# Fitting a Nanobody to a Glutaredoxin Surface

The binder covers a patch where exposed helix faces meet several loops, mixing greasy side chains with one prominent positive charge. The target is an archaeal glutaredoxin domain-containing protein, and the binder is a nanobody. Structures and rankings alike come from computation, and no effect on binding described here has been measured at the bench. Numbering simply runs along each chain shown.

Target sequence: MTAKSSEMKSTHAPSVKMYSTPSCVYCNMAKSFFKRNNVKFEEADVASDLKAREEMFRKSGQMGVPVIDVGGKIVIGFDERTLRTLLHLK

Starting nanobody: QVQLQESGGGLVQAGGSLRLSCAASGTPISKRAAGWYRQAPGKERELVAGIFRDGLTLYADSVKGRFTISRDNAKNTVYLQMNSLKPEDTAVYYCAVSDDPDAMYPPYYTYWGQGTQVTVSS

On the target, Tyr26, Arg53 and Phe57 lie in helices, while Thr21, Ser23, Cys24, Ala47, Gln62, Met63 and Val65 lie in loops. The nanobody reaches them mainly with its second and third binding loops. In the second loop, Phe52 packs against Arg53 and Met63, Asp54 forms a salt bridge with Arg53, and Leu58 covers Phe57. In the third, Asp100 hydrogen-bonds to Thr21 and Ser23, Met104 sits on Met63 and pairs backbone to backbone with Val65, and Tyr108 meets Tyr26. Framework residue Leu47 adds contacts with Gln62 and Met63.

Each round edits the running best, the highest-ranked design so far.

## 1. Gly50, Pro106 and Tyr108

Three edits arrive together: glycine 50 to alanine, proline 106 to glutamate, and tyrosine 108 to tryptophan. In the binder, Gly50 only grazes the target's Met63, Pro106 rests on Val65, and Tyr108 packs against Tyr26.

The trio ranks worse, so the start remains the running best. The model gives no dependable placement for the new side chains. Glutamate's charge may sit poorly beside nonpolar Val65, but the round cannot separate the three edits.

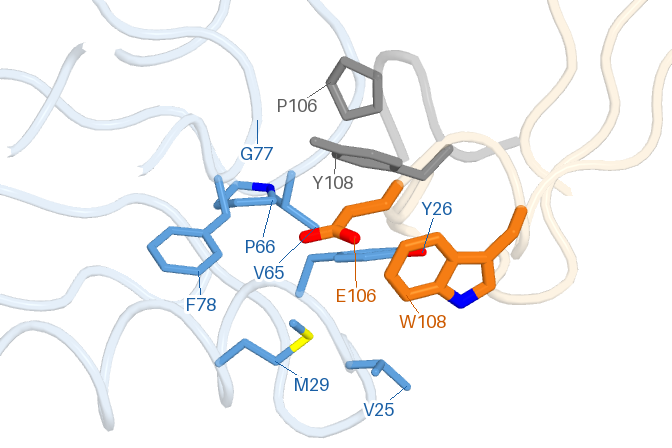
Proline 106 to glutamate and tyrosine 108 to tryptophan, laid onto the earlier pose, with old side chains gray, new ones orange, and target residues including Tyr26 and Val65 blue. Only one of the repeated predictions is pictured each time, with dashes for its possible hydrogen bonds; the discussion ignores those that don't recur across predictions.

## 2. Tyr59

The edit is tyrosine 59 to histidine, in the second loop. The tyrosine sits at the margin of the interface, just reaching the target's Phe57.

The predicted effect is neutral, and the running best stays. The histidine's position is not modelled with confidence, but a residue that contributes so little contact plausibly has little to lose.

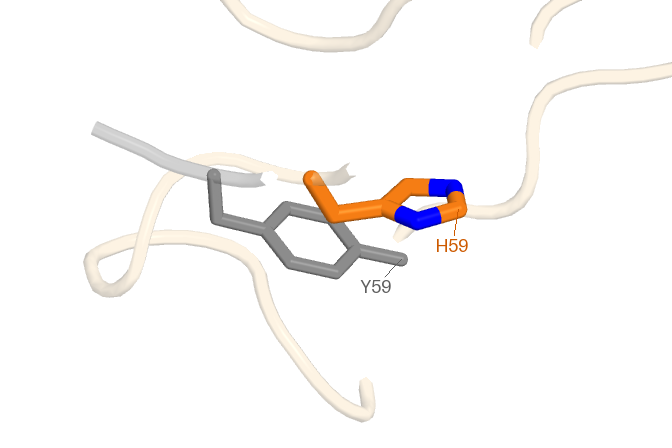
Tyrosine 59 to histidine, with no target residue close enough to be drawn.

## 3. Ile51, Phe52 and Tyr59

This round combines isoleucine 51 to threonine, phenylalanine 52 to alanine, and tyrosine 59 to threonine. Phe52 has the most at stake, packing on the target's Arg53 and Met63; Ile51 lightly meets Met63, and Tyr59 lightly meets Phe57.

The predicted effect is negative, and the edits are dropped. No reliable new contacts can be read. Alanine is too small to replace the phenylalanine's broad surface, which may contribute, though the blame cannot be assigned to one edit.

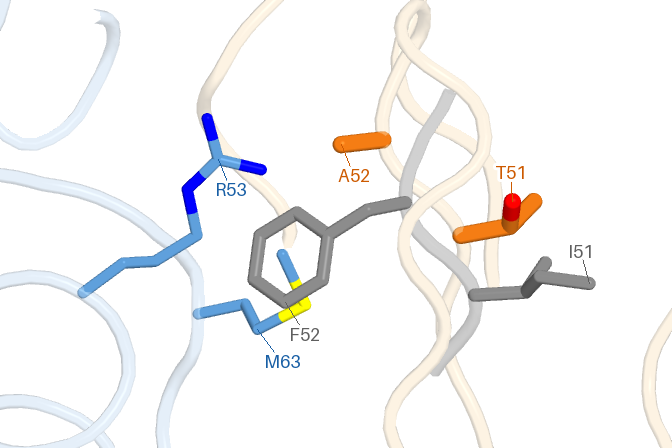
Phenylalanine 52 to alanine and isoleucine 51 to threonine, near the target's Arg53 and Met63.

## 4. Phe52

Position 52 now changes alone, phenylalanine 52 to tryptophan. The starting side chain is the same one that lies against Arg53 and Met63.

This design ranks better and becomes the running best, carrying Trp52 forward. The tryptophan keeps both contacts and adds Val46 and Met56, while Asp100 loses its hydrogen bond to Thr21. The larger aromatic surface probably more than repays that loss.

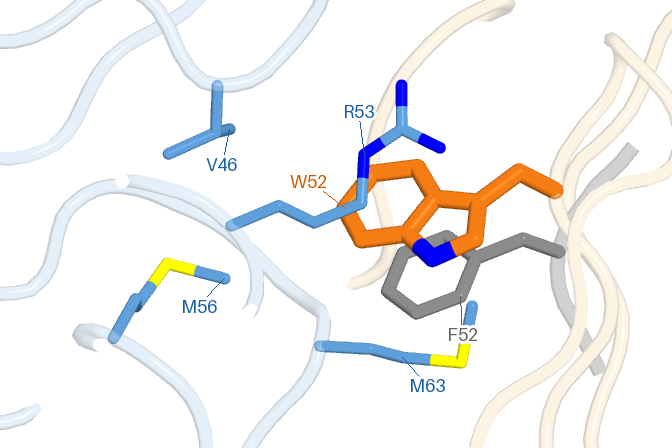
Phenylalanine 52 to tryptophan, beside the target's Val46, Arg53, Met56 and Met63.

## 5. Ala33, Gly50 and Leu58

The edits are alanine 33 to serine, glycine 50 to leucine, and leucine 58 to phenylalanine. Ala33, in the first loop, and Gly50 each make slight contact with the target's Met63, whereas Leu58 packs firmly on Phe57.

The combination ranks far worse, leaving the Trp52 design in place. Its modelled pose is too uncertain to supply new contacts. Added bulk at 50 or 58 could crowd the interface, but this round cannot say which edit matters.

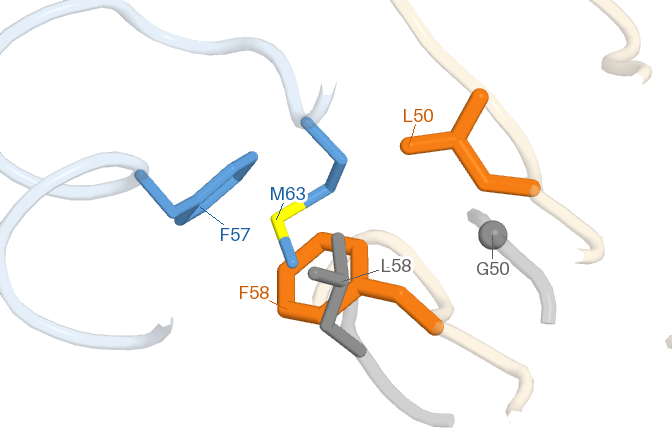
Leucine 58 to phenylalanine and glycine 50 to leucine, near the target's Phe57 and Met63.

## 6. Asp54

The edit is aspartate 54 to glutamate. The aspartate holds a salt bridge with the target's Arg53.

Despite keeping the negative charge, the variant ranks worse and is set aside. The glutamate has no trustworthy modelled position. Its side chain is longer, so the likely lesson is that reach matters here as well as charge.

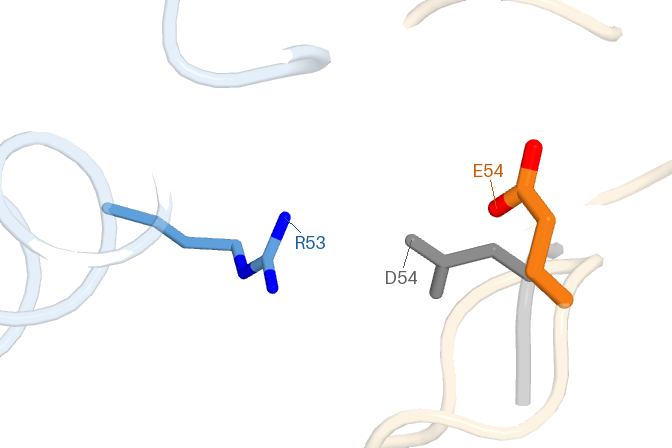
Aspartate 54 to glutamate, facing the target's Arg53.

## 7. Gly50

Here glycine 50 to leucine is tested alone. The glycine, with no side chain, comes only just within reach of Met63.

The predicted effect is strongly negative, and Gly50 is kept. The model does not settle on a dependable pose, but a leucine probably takes up room that this close approach needs. The edit alone is enough for a large drop, so round 5 says little about its two partners.

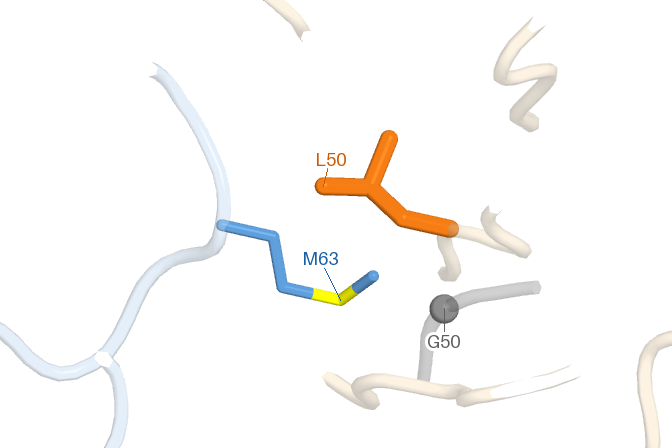
Glycine 50 to leucine, near the target's Met63.

## 8. Leu56

The edit is leucine 56 to methionine, in the second loop. The leucine makes light contact with the target's Leu50 and Arg53.

The variant ranks about level with the running best, which is unchanged. The methionine packs on Arg53 and Glu54 instead. One flexible, nonpolar side chain replaces another of similar size, which may be why little changes.

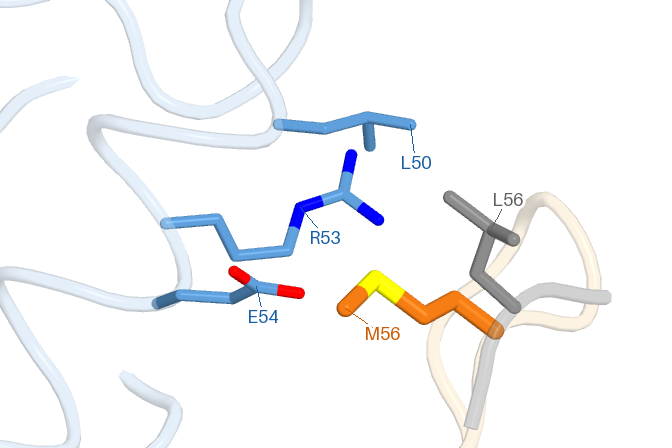
Leucine 56 to methionine, near the target's Leu50, Arg53 and Glu54.

## 9. Leu56 again

The same leucine is now removed more drastically: leucine 56 to glycine. Its light touches on Leu50 and Arg53 are what is at stake.

Again there is no clear predicted change, and leucine stays. The glycine makes no lasting contact with the target, which suggests that the side chain at 56 contributes little in this design.

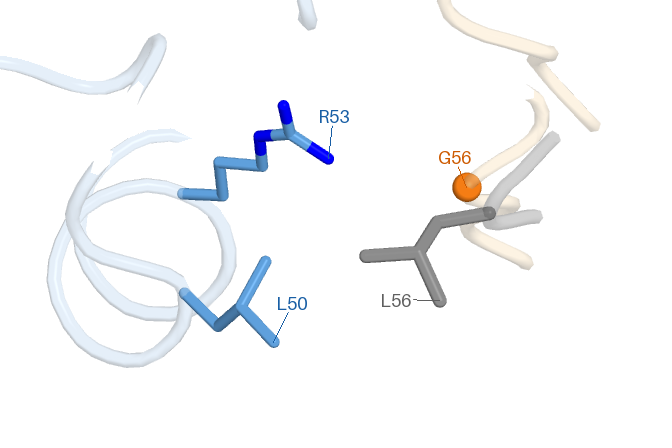
Leucine 56 to glycine, near the target's Leu50 and Arg53.

## 10. Trp52, Asp54 and Tyr105

Three edits are combined: tryptophan 52 back to phenylalanine, aspartate 54 to proline, and tyrosine 105 to arginine. Trp52 packs on Val46, Arg53, Met56 and Met63; Asp54 bridges to Arg53; Tyr105, in the third loop, lightly meets Gly64 and Val65.

The set ranks far worse and is rejected. The new side chains cannot be placed with confidence. Proline cannot supply the negative charge that pairs with Arg53, a plausible part of the loss, but the edits remain entangled.

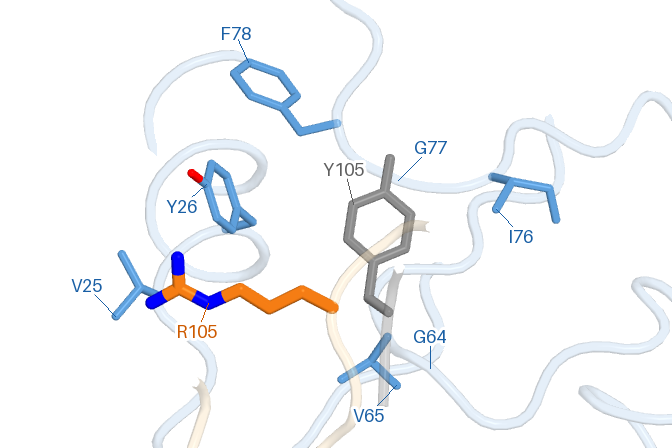
Tyrosine 105 to arginine, near target residues including Tyr26, Gly64, Val65 and Ile76.

## 11. Asp100

The edit is aspartate 100 to asparagine, in the third loop. The aspartate hydrogen-bonds to the target's Ser23.

The predicted effect is negative, so aspartate remains. The contacts of the asparagine are unresolved. The two side chains are close in size, so the lost negative charge is the likelier reason.

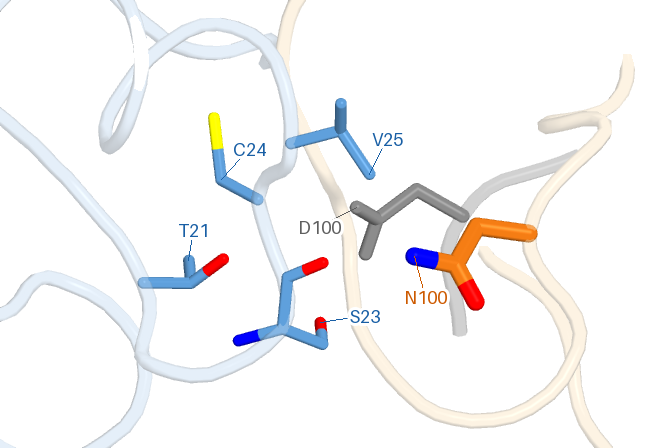
Aspartate 100 to asparagine, laid onto the earlier pose near the target's Thr21, Ser23 and Cys24.

## 12. Ala103, Met104 and Tyr109

The third loop takes three edits: alanine 103 to tryptophan, methionine 104 to phenylalanine, and tyrosine 109 to aspartate. Ala103 lightly meets Thr21, Met63 and Val65. Met104 packs on Met63 and pairs through its backbone with Gly64 and Val65, while Tyr109 lies against Tyr26.

The trio ranks better, and all three edits join Trp52 in the running best. Trp103 now packs on Thr21, Val46, Ala47 and Arg53. Phe104 keeps Met63 and the backbone pairing with Val65, while Asp109 only skims Tyr26. Trp52 gains a side-chain hydrogen bond to the backbone of Met63 but gives up Val46 and Met56, and Asp100 loses Ser23. The broad new surface of Trp103 is a likely contributor, though the gain belongs to the set.

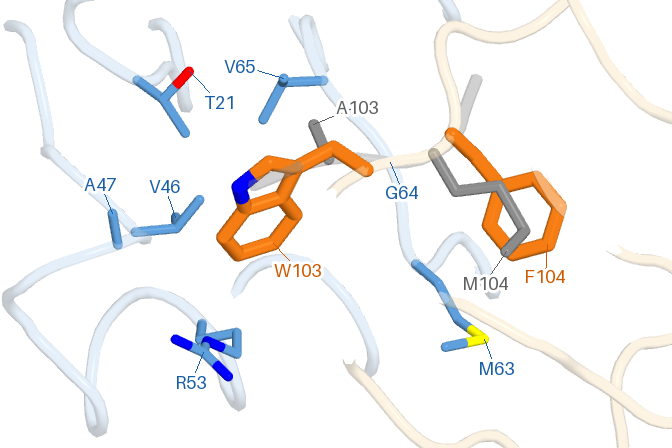
Alanine 103 to tryptophan and methionine 104 to phenylalanine, among target residues including Thr21, Ala47, Arg53, Met63 and Val65.

## 13. Tyr105

The edit is tyrosine 105 to tryptophan. In the current pose, the tyrosine packs on the target's Cys24, Tyr26 and Val65.

The variant ranks worse, and tyrosine is retained. The tryptophan shifts to Gly64, Ile76 and Gly77. Meanwhile Trp103 loses Ala47, Phe104 loses its backbone pairing with Val65, and Pro106 loses Gly64. The larger ring system apparently disturbs its neighbors.

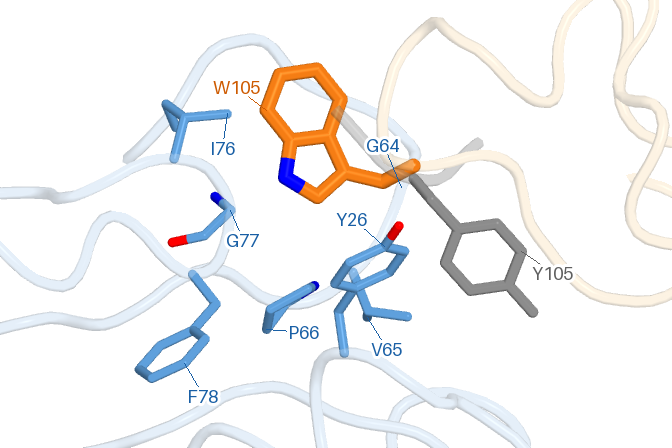
Tyrosine 105 to tryptophan, near target residues including Tyr26, Val65, Ile76 and Gly77.

## 14. Gly35

The edit is glycine 35 to tryptophan, in the first loop. The glycine makes only slight contact with Met63.

The predicted effect is strongly negative, and glycine stays. The tryptophan does pack on Met63, and Tyr108 gains a hydrogen bond to Tyr26. However, Leu47 loses Met63 and Phe104 loses its backbone pairing with Val65. So much added bulk probably displaces contacts that were already working.

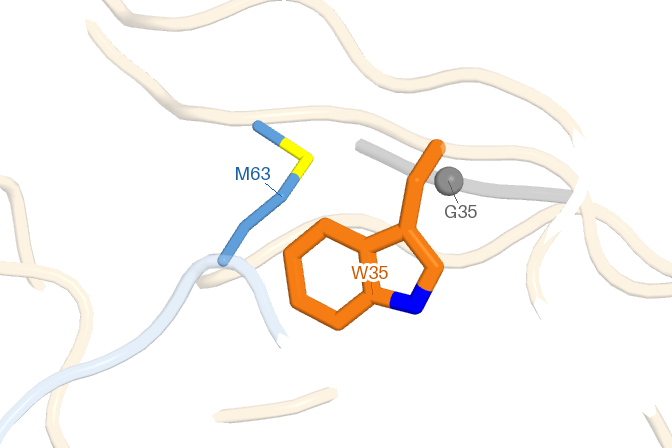
Glycine 35 to tryptophan, near the target's Met63.

## 15. Phe104

The edit is phenylalanine 104 to serine. The phenylalanine packs on Met63, and its backbone pairs with that of Val65.

The design ranks far worse, and the edit is discarded. Serine makes only faint contact with Cys24, Tyr26 and Val65, and the backbone pairing disappears. Tyr105 also loses Val65, and Pro106 loses Gly64. A small polar side chain is likely a poor substitute for a greasy one against Met63.

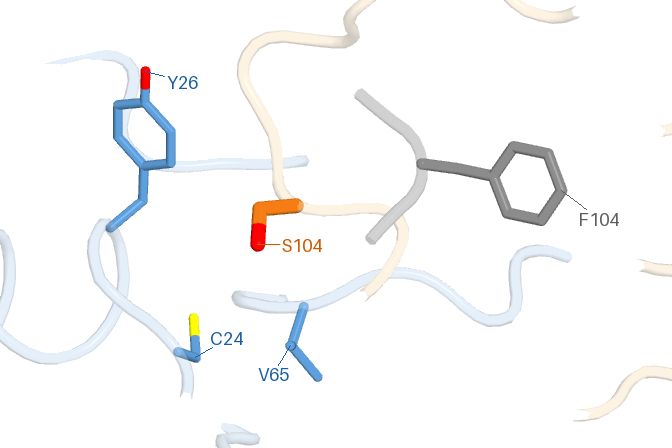
Phenylalanine 104 to serine, with the old binder laid onto the new pose near the target's Cys24, Tyr26 and Val65.

## 16. Leu56, Tyr59 and Tyr105

This round joins leucine 56 to methionine, tyrosine 59 to phenylalanine, and tyrosine 105 to arginine. Leu56 now packs on Leu50 and Arg53, Tyr59 still only brushes Phe57, and Tyr105 covers Cys24, Tyr26 and Val65.

The combination ranks worse, so none of it is kept. Met56 and Phe59 reproduce the old contacts, but Arg105 retains only Tyr26. Pro106 loses Gly64 and Ile76, and Tyr108 loses Tyr26. The changes cluster around the charged arginine, making it the likelier source of trouble, though not a proven one.

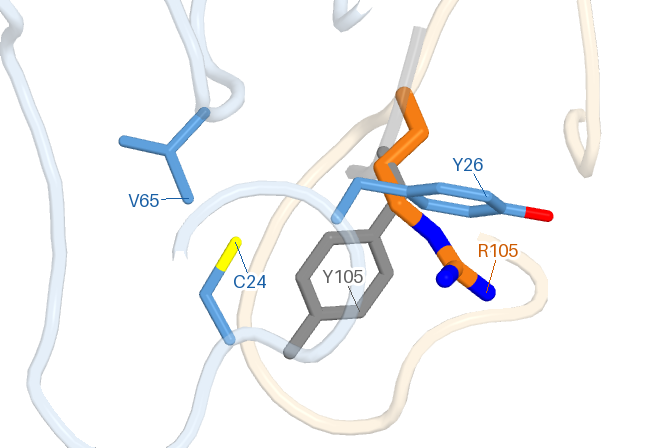
Tyrosine 105 to arginine, near the target's Cys24, Tyr26 and Val65.

## 17. Leu58

The edit is leucine 58 to valine, in the second loop. The leucine packs on the target's Glu54 and Phe57.

This variant ranks far better and becomes the running best, adding Val58 to the edits already carried. Valine keeps Phe57 but gives up Glu54, while Trp103 gains Val65. The smaller side chain may let the surfaces settle more closely, but these modest contact changes do not fully explain so large an effect.

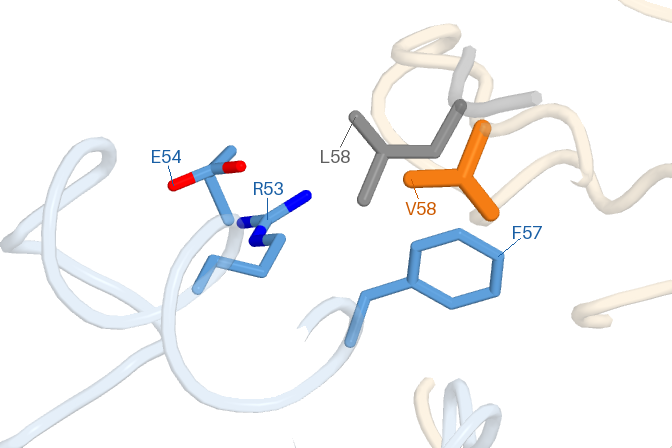
Leucine 58 to valine, near the target's Arg53, Glu54 and Phe57.

## 18. Ile51, Trp52 and Tyr105

The edits are isoleucine 51 to tryptophan, tryptophan 52 to glutamine, and tyrosine 105 to alanine. Ile51 slightly touches Met63. Trp52 packs on Arg53 and Met63 and hydrogen-bonds to the backbone of Met63, while Tyr105 packs on Cys24, Tyr26 and Val65.

The trio ranks far worse, and the running best stands. No new contacts can be assigned reliably. Two aromatic surfaces vanish at once, a plausible cause, but the edits are not tested separately.

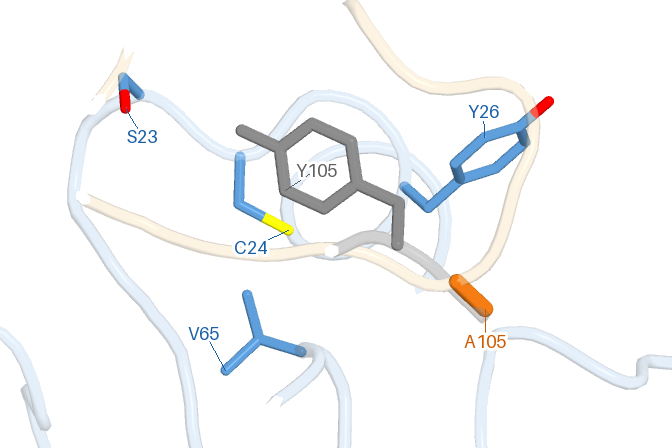
Tyrosine 105 to alanine, near the target's Ser23, Cys24, Tyr26 and Val65.

## The best design and its lessons

The overall best is the round 17 design, which carries Trp52, Val58, Trp103, Phe104 and Asp109 and ranks far better than the start.

Best nanobody: QVQLQESGGGLVQAGGSLRLSCAASGTPISKRAAGWYRQAPGKERELVAGIWRDGLTVYADSVKGRFTISRDNAKNTVYLQMNSLKPEDTAVYYCAVSDDPDWFYPPYDTYWGQGTQVTVSS

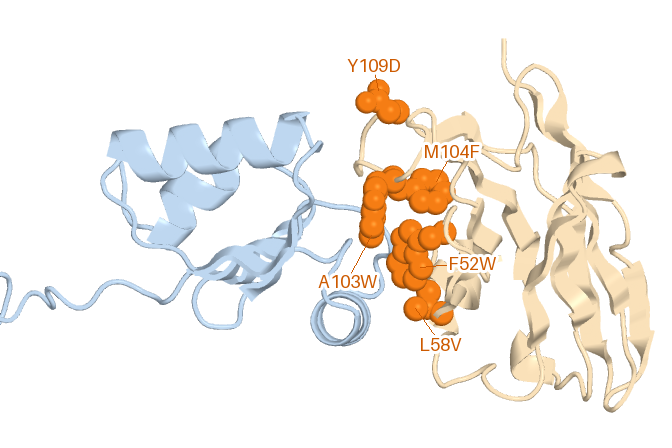
The whole complex, with the target pale blue, the binder pale orange, and the side chains that differ from the start shown as orange spheres.

The predictions favor a binder that spreads aromatic surface across Arg53 and Met63 while answering the arginine's charge. Position 52 suits tryptophan, which ranks above phenylalanine in a direct test. Position 54 wants aspartate, since even glutamate ranks worse. Position 104 needs a substantial nonpolar side chain: serine fares far worse, while phenylalanine's advantage over methionine is seen only within a set. Trp103, which reaches from Thr21 to Val65, and Asp109, which in the best design hydrogen-bonds to Tyr26, share that same uncertainty.

Tyrosine is the best choice tried at 105, where tryptophan alone ranks worse and arginine and alanine appear only in losing combinations. At 58, compact valine is strongly favored over leucine against Phe57. Aspartate beat asparagine at 100, but that test came before the third loop was rebuilt, and Asp100 has no listed contact in the best design.

The clearest warnings concern bulk where the binder has glycine: leucine at 50 and tryptophan at 35 each rank far worse alone. Position 56 is forgiving, at least in the earlier design where methionine and glycine were tested alone, and position 59 tolerates histidine there too. For this target, the predictions favor large aromatics where they can lie across the surface, a short acid facing Arg53, and small residues where the two chains pass closely.